Researcher: The target is a DUF3592 domain-containing protein: MNNQTANILHRINRSLPYLFFGALICMGIGYWIMQYRLKQHYVLTVGTVLEYNINSRGPGGTVKYAYKVKGKLYYSSNPYPEIHRSGKDSIVGKQFPVAYDTADVDNSRILITTKRFKEFSIPFPDSLLWIEDYETDW

The starting binder is a nanobody: QVQLQESGGGLVQAGGSLRLSCAVSGITVSSNNMYWYRQAPGKQRELVAIILTDGDGLYADSAKGRFTISRDNTKNTVYLQMDNLKPEDTAVYYCNADLGGTNYWGQGTQVTVSS

Backbone model:
Amino acid sequence: MNNQTANILHRINRSLPYLFFGALICMGIGYWIMQYRLKQHYVLTVGTVLEYNINSRGPGGTVKYAYKVKGKLYYSSNPYPEIHRSGKDSIVGKQFPVAYDTADVDNSRILITTKRFKEFSIPFPDSLLWIEDYETDW
Amino acid sequence: QVQLQESGGGLVQAGGSLRLSCAVSGITVSSNNMYWYRQAPGKQRELVAIILTDGDGLYADSAKGRFTISRDNTKNTVYLQMDNLKPEDTAVYYCNADLGGTNYWGQGTQVTVSS
Repeated sequence: MNNQTANILHRINRSLPYLFFGALICMGIGYWIMQYRLKQHYVLTVGTVLEYNINSRGPGGTVKYAYKVKGKLYYSSNPYPEIHRSGKDSIVGKQFPVAYDTADVDNSRILITTKRFKEFSIPFPDSLLWIEDYETDW
Repeated sequence: QVQLQESGGGLVQAGGSLRLSCAVSGITVSSNNMYWYRQAPGKQRELVAIILTDGDGLYADSAKGRFTISRDNTKNTVYLQMDNLKPEDTAVYYCNADLGGTNYWGQGTQVTVSS
């Protein structure tokens, strides 16, 4: 390995941690912007829960769901630490509101718990009061 | 009285296909969401597919691209077409309907996929 090659490899190796952390920060900023846009300009549709994948470590799980916009199906997932694992069989196959961004239809959130309805300033529907039996203080 | 009866299970080699049927009485399959679940020995029951009242099929990740849910309204029957079967698809498959919080289940049909 000549001196030029060794110097290039050393410089690449020294900068790798900074490039990795920079990429994480950009992804976090992008995620926050998407959440902000969604909460400002959303439309509601109906979504169906397909899976609740319980976290192997930590509370709750991940909700996988499907929804329709203008006749086309979309699939997405949201983390739900505040749904106790005992709620899995109760929420799978059930329908809930989905908020989506008309400018980016893949940017969506399913609204299941009182916490999530409150985040969108939407009154919690009486038909979903049974969810409170499974909602934790997370 | 609502009754669900599954059929069409059996033994098949990996890569093969099966078509499950769920004959339904007491309710109309076109007026209710209809479900297929499965349960392998020692595992929790899991959702496989849903057919909505509008006729759209929804699928769990394990089923997407390989399984197709459908119905025949004149026979009041729901189907699950299973293609490219894998040994991990081995389970008892159940037809299900949920009417206002009341769940109706068939007795199940065994699907066994050999390698």

How does it sit?

Modeller: Every structure and outcome here is a computational prediction, and none comes from an assay. Numbering is sequential along each chain, not by an antibody scheme.

The nanobody lies mainly against the target's strands. In CDR2, its Leu58 rests on target Thr48, Leu50, Ala66 and Leu73, while its Asp54 and Asp56 form salt bridges with target Lys68. Binder Tyr35 in CDR1 meets target Gly93, and binder Asp98 in CDR3 pairs with target Lys94. Framework residues extend the interface.

Researcher: What does I50L do in CDR2?

Modeller: It gives a predicted gain. The binder's isoleucine only grazes target Thr48, Leu50 and Gly93, whereas leucine settles against Thr48. Moving the side chain's branch outward probably improves the fit. This design becomes the incumbent, the best so far and the base for further mutations.

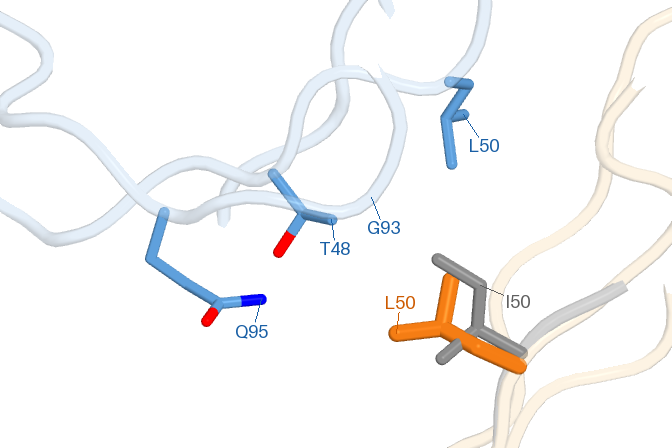
I50L is shown near target Thr48, Leu50, Gly93 and Gln95, with the old side chain gray, the new one orange and target residues blue. Throughout, dashed lines are the polar contacts of just the one model drawn; some don't hold up in repeat predictions, and the text doesn't count them.

Researcher: And the opposite swap in that loop, L58I?

Modeller: A large predicted loss. Leucine covers the mostly nonpolar patch of target Thr48, Leu50, Ala66 and Leu73, but with isoleucine the binder has no reliable placement. Both are hydrophobic and equal in size, so shape appears to matter.

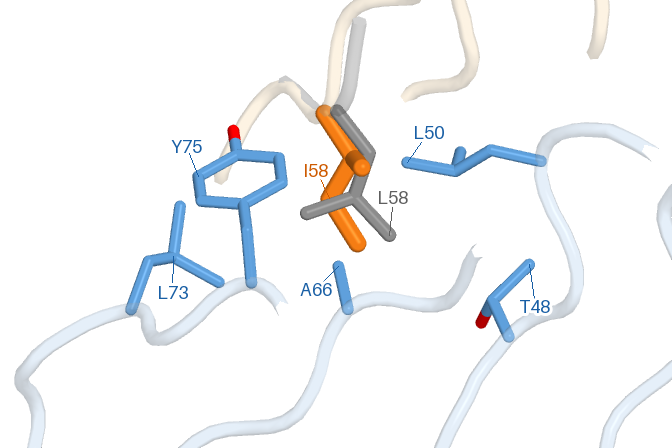
L58I is shown with target Thr48, Leu50, Ala66, Leu73 and Tyr75.

Researcher: What about D98N in CDR3?

Modeller: The predicted loss is large. In the incumbent, binder Asp98 only brushes target Lys94, yet its neutral counterpart leaves the pose uncertain. Charge attraction may matter, though so light a contact hardly explains the size of the loss.

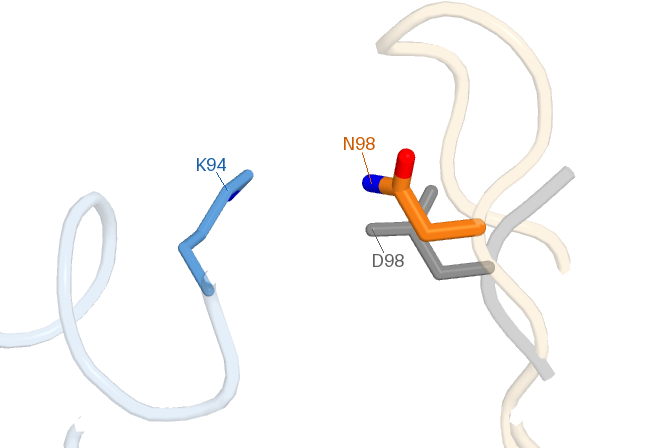
D98N is shown with target Lys94.

Researcher: How does L58P fare?

Modeller: It brings a large predicted loss, with no dependable pose. Proline probably cannot reach across the target's nonpolar patch as leucine does, and it also constrains the backbone.

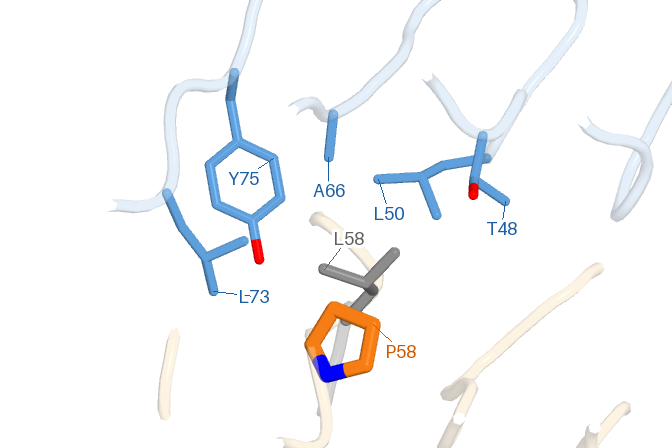
L58P is laid onto the earlier pose beside target Thr48, Leu50, Ala66, Leu73 and Tyr75.

Researcher: And Y59F/D98F together?

Modeller: That pair is a large predicted loss. Binder Tyr59 in CDR2 makes a backbone hydrogen bond to target Tyr75, and binder Asp98 lies near target Lys94. The mutant cannot be placed confidently, and neither the missing hydroxyl nor the exchange of an acid for a ring can be singled out.

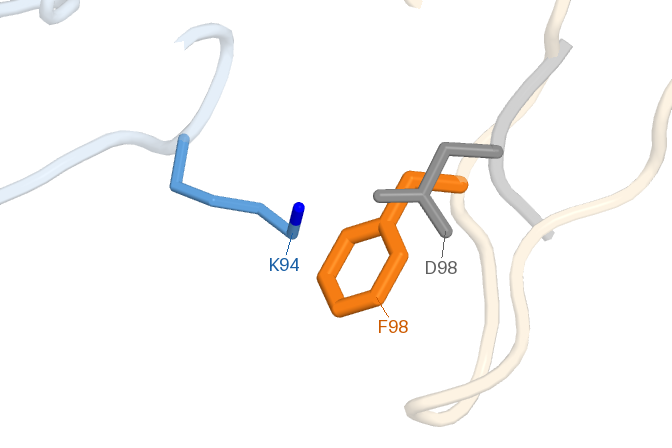
D98F is shown with target Lys94.

Researcher: What about Y59W alone?

Modeller: Again, a large predicted loss. No trustworthy pose remains to show the bond to target Tyr75. A backbone bond need not depend on the side chain, so the contacts leave this unexplained.

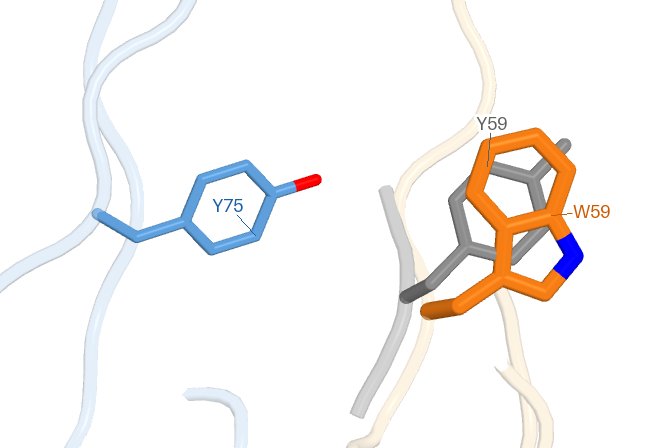
Y59W is shown with target Tyr75.

Researcher: What comes of D54P/L58D?

Modeller: A large predicted loss follows, and the pose is unresolved. The design removes one salt-bridge partner of target Lys68 and puts a charge where leucine meets the nonpolar patch. Either could be costly.

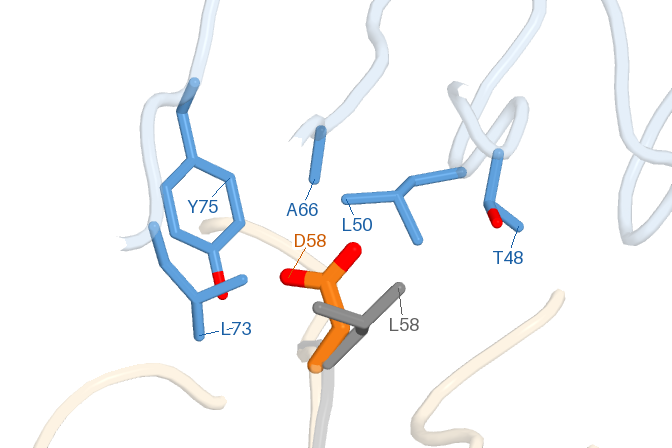
L58D is laid onto the earlier pose beside target Thr48, Leu50, Ala66, Leu73 and Tyr75.

Researcher: And Y35W/G57R, spanning CDR1 and CDR2?

Modeller: This too is a large predicted loss. Binder Tyr35 lies against target Gly93 and hydrogen-bonds to its backbone, while binder Gly57 skims target Leu73 and Tyr75. Both replacements add bulk, but without a credible pose, crowding is only a guess.

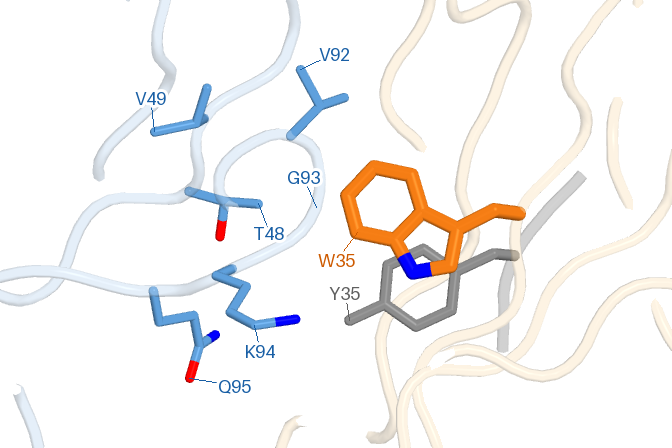
Y35W is shown with target Thr48, Val49, Val92, Gly93, Lys94 and Gln95.

Researcher: How about L52N/D54W, both in CDR2?

Modeller: They produce a predicted loss. Binder Leu52 lightly touches target Thr48 and Gln95, whereas asparagine finds no steady partner. Tryptophan gives up the salt bridge to target Lys68 for a glancing contact with target Gln95. Binder Leu50 also loses its packing against target Thr48, so the cost may be shared.

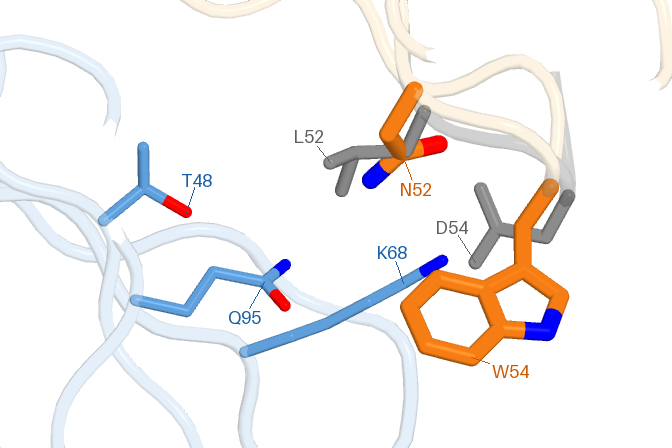
L52N/D54W is shown with target Thr48, Lys68 and Gln95.

Researcher: What does Y59V do?

Modeller: It causes a large predicted loss. With the binder's placement uncertain, the backbone bond to target Tyr75 cannot be confirmed. Since smaller valine and larger tryptophan both lose, tyrosine may help shape this stretch of the binder.

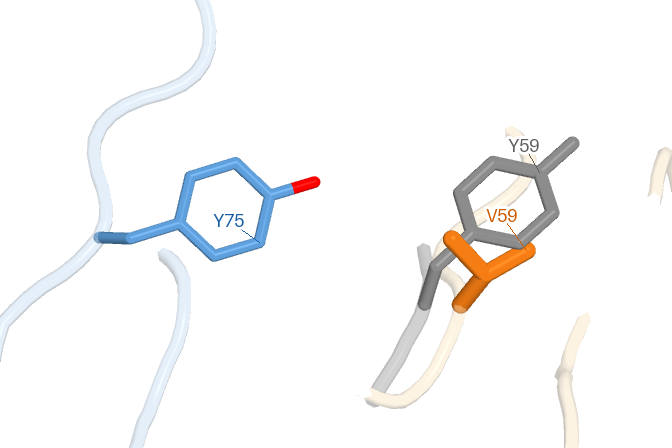
Y59V is shown with target Tyr75.

Researcher: And D56E in CDR2?

Modeller: The prediction is essentially unchanged. Glutamate keeps the salt bridge to target Lys68 and also lies against that residue, suggesting that either acid's length suits the pairing. The incumbent keeps aspartate.

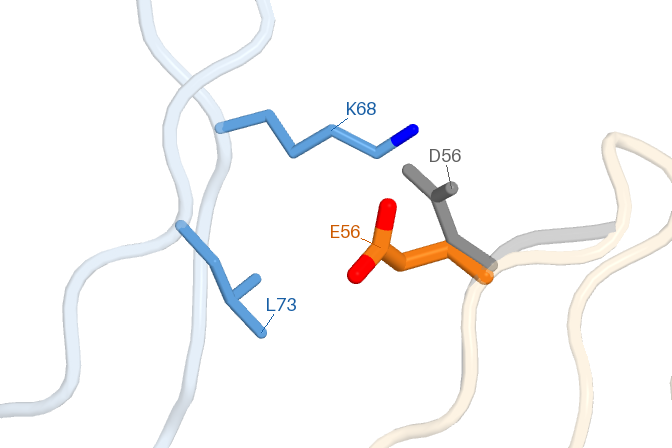
D56E is shown with target Lys68 and Leu73.

Researcher: What about G57K next door?

Modeller: That is a predicted loss. Lysine, like glycine, scarcely meets target Leu73 and Tyr75, so the contacts offer no explanation. The loop may prefer glycine's backbone freedom.

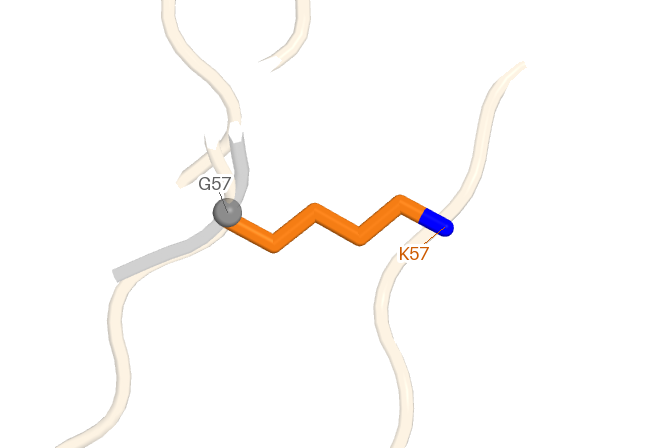
G57K is shown with no target residue close enough to draw.

Researcher: How does Y35Q/L58N compare?

Modeller: It shows a large predicted loss and has no clear pose. Polar amides replace both the ring against target Gly93 and the leucine on the nonpolar patch. Other designs make binder position 58 a suspect, but this pair does not isolate it.

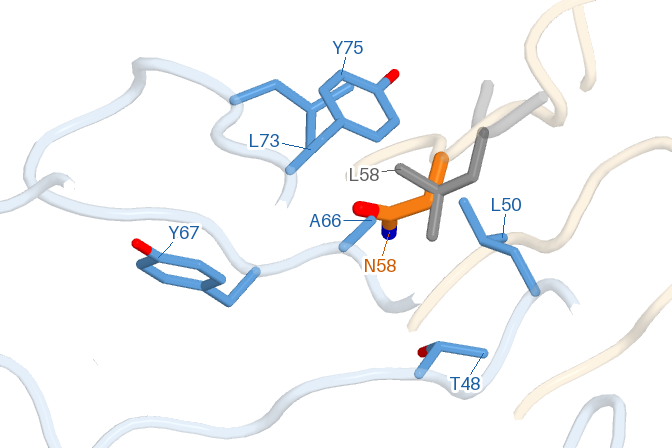
L58N is shown with target Thr48, Leu50, Ala66, Tyr67, Leu73 and Tyr75.

Researcher: And L50P in the binder?

Modeller: The result is a large predicted loss. The leucine that rests on target Thr48 is gone, and no convincing pose emerges. Proline lacks a backbone amide hydrogen and may distort the start of CDR2.

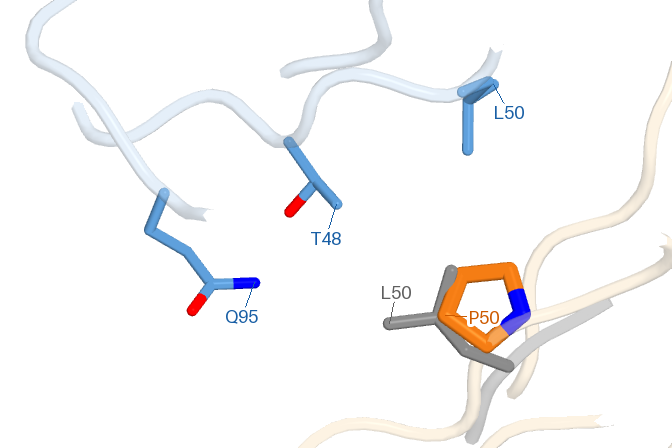
L50P is laid onto the earlier pose beside target Thr48, Leu50 and Gln95.

Researcher: What happens with L58R/Y59K?

Modeller: There is a large predicted loss, with the placement in doubt. Positive side chains replace the leucine on the nonpolar patch and the tyrosine bonded to target Tyr75. Poorer packing or repulsion from target Lys68 could contribute.

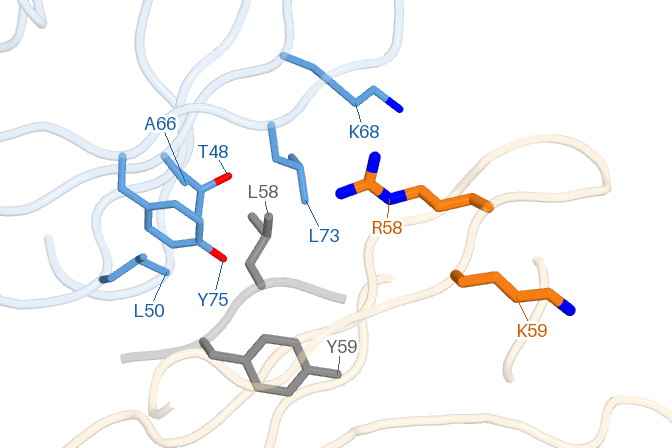
L58R/Y59K is laid onto the earlier pose beside target Thr48, Leu50, Ala66, Lys68, Leu73 and Tyr75.

Researcher: What about N33R/Y35I in CDR1?

Modeller: It gives a large predicted gain. Binder Asn33 hardly reaches target Gln95, while the longer arginine lies against it and forms a hydrogen bond. Isoleucine gives up tyrosine's hydrogen bond to target Gly93 and only grazes that residue. Elsewhere, binder Arg45 gains a salt bridge to target Asp89.

The new contacts seem to outweigh the lost ones, though neither mutation can be credited alone. Both join I50L in the new incumbent.

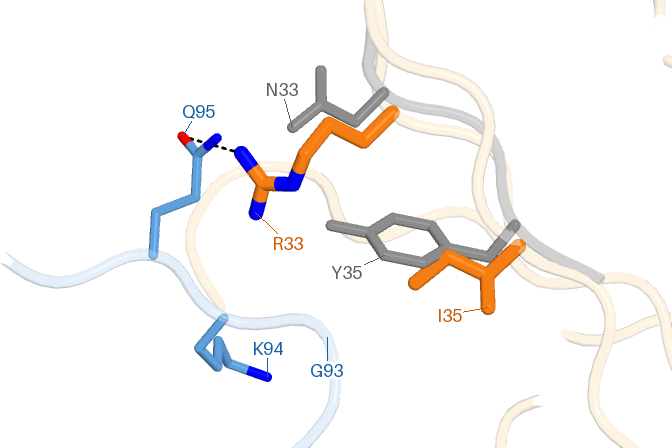
N33R/Y35I is shown with target Gly93, Lys94 and Gln95.

Researcher: And G57A/D98R?

Modeller: That design takes a large predicted loss. In this incumbent, binder Asp98 forms a salt bridge with target Lys94, and binder Gly57 skims target Leu73 and Tyr75. The mutant has no reliable pose. Arginine may repel the lysine, but losing glycine could also hurt.

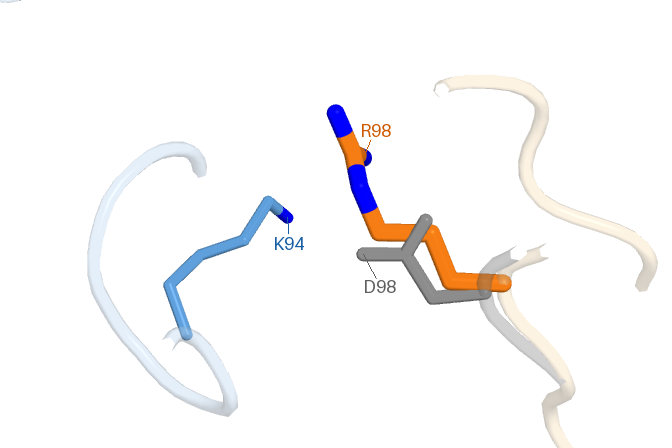
D98R is laid onto the earlier pose beside target Lys94.

Researcher: Which design is best overall?

Modeller: N33R/Y35I/I50L, with a confidently modelled interface and a large predicted gain over the start: QVQLQESGGGLVQAGGSLRLSCAVSGITVSSNRMIWYRQAPGKQRELVALILTDGDGLYADSAKGRFTISRDNTKNTVYLQMDNLKPEDTAVYYCNADLGGTNYWGQGTQVTVSS

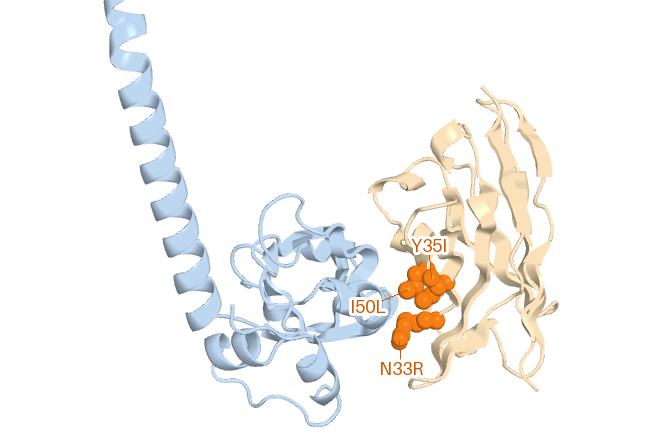
The whole complex is shown with the target pale blue, the binder pale orange and the N33R/Y35I/I50L side chains as orange spheres.

Researcher: So what does this target want from a binder?

Modeller: The predictions favor fitted nonpolar packing alongside complementary charges. That means binder Leu58 on target Thr48, Leu50, Ala66 and Leu73, acids at binder positions 54 and 56 facing target Lys68, and binder Asp98 facing target Lys94. They also favor binder Arg33 reaching target Gln95, in combination with binder Ile35. Leucine is preferred at binder position 50, although it is not among the final design's main contacts.

The framework contributes too, though no mutation tests it. Binder Gln44 and Arg45 engage target Lys88 and Asp89 respectively, and binder Leu47 covers target Leu50 and Val92. Binder Ala60 and Asp61 meet target Glu51, with Asp61 bridging to target Lys64 despite the like charge nearby, and binder Lys64 rests on target Tyr75.

On the binder, the predictions argue against replacing Leu58 even with isoleucine, changing Tyr59, putting lysine at 57 or proline at 50, and removing the negative charge at 98.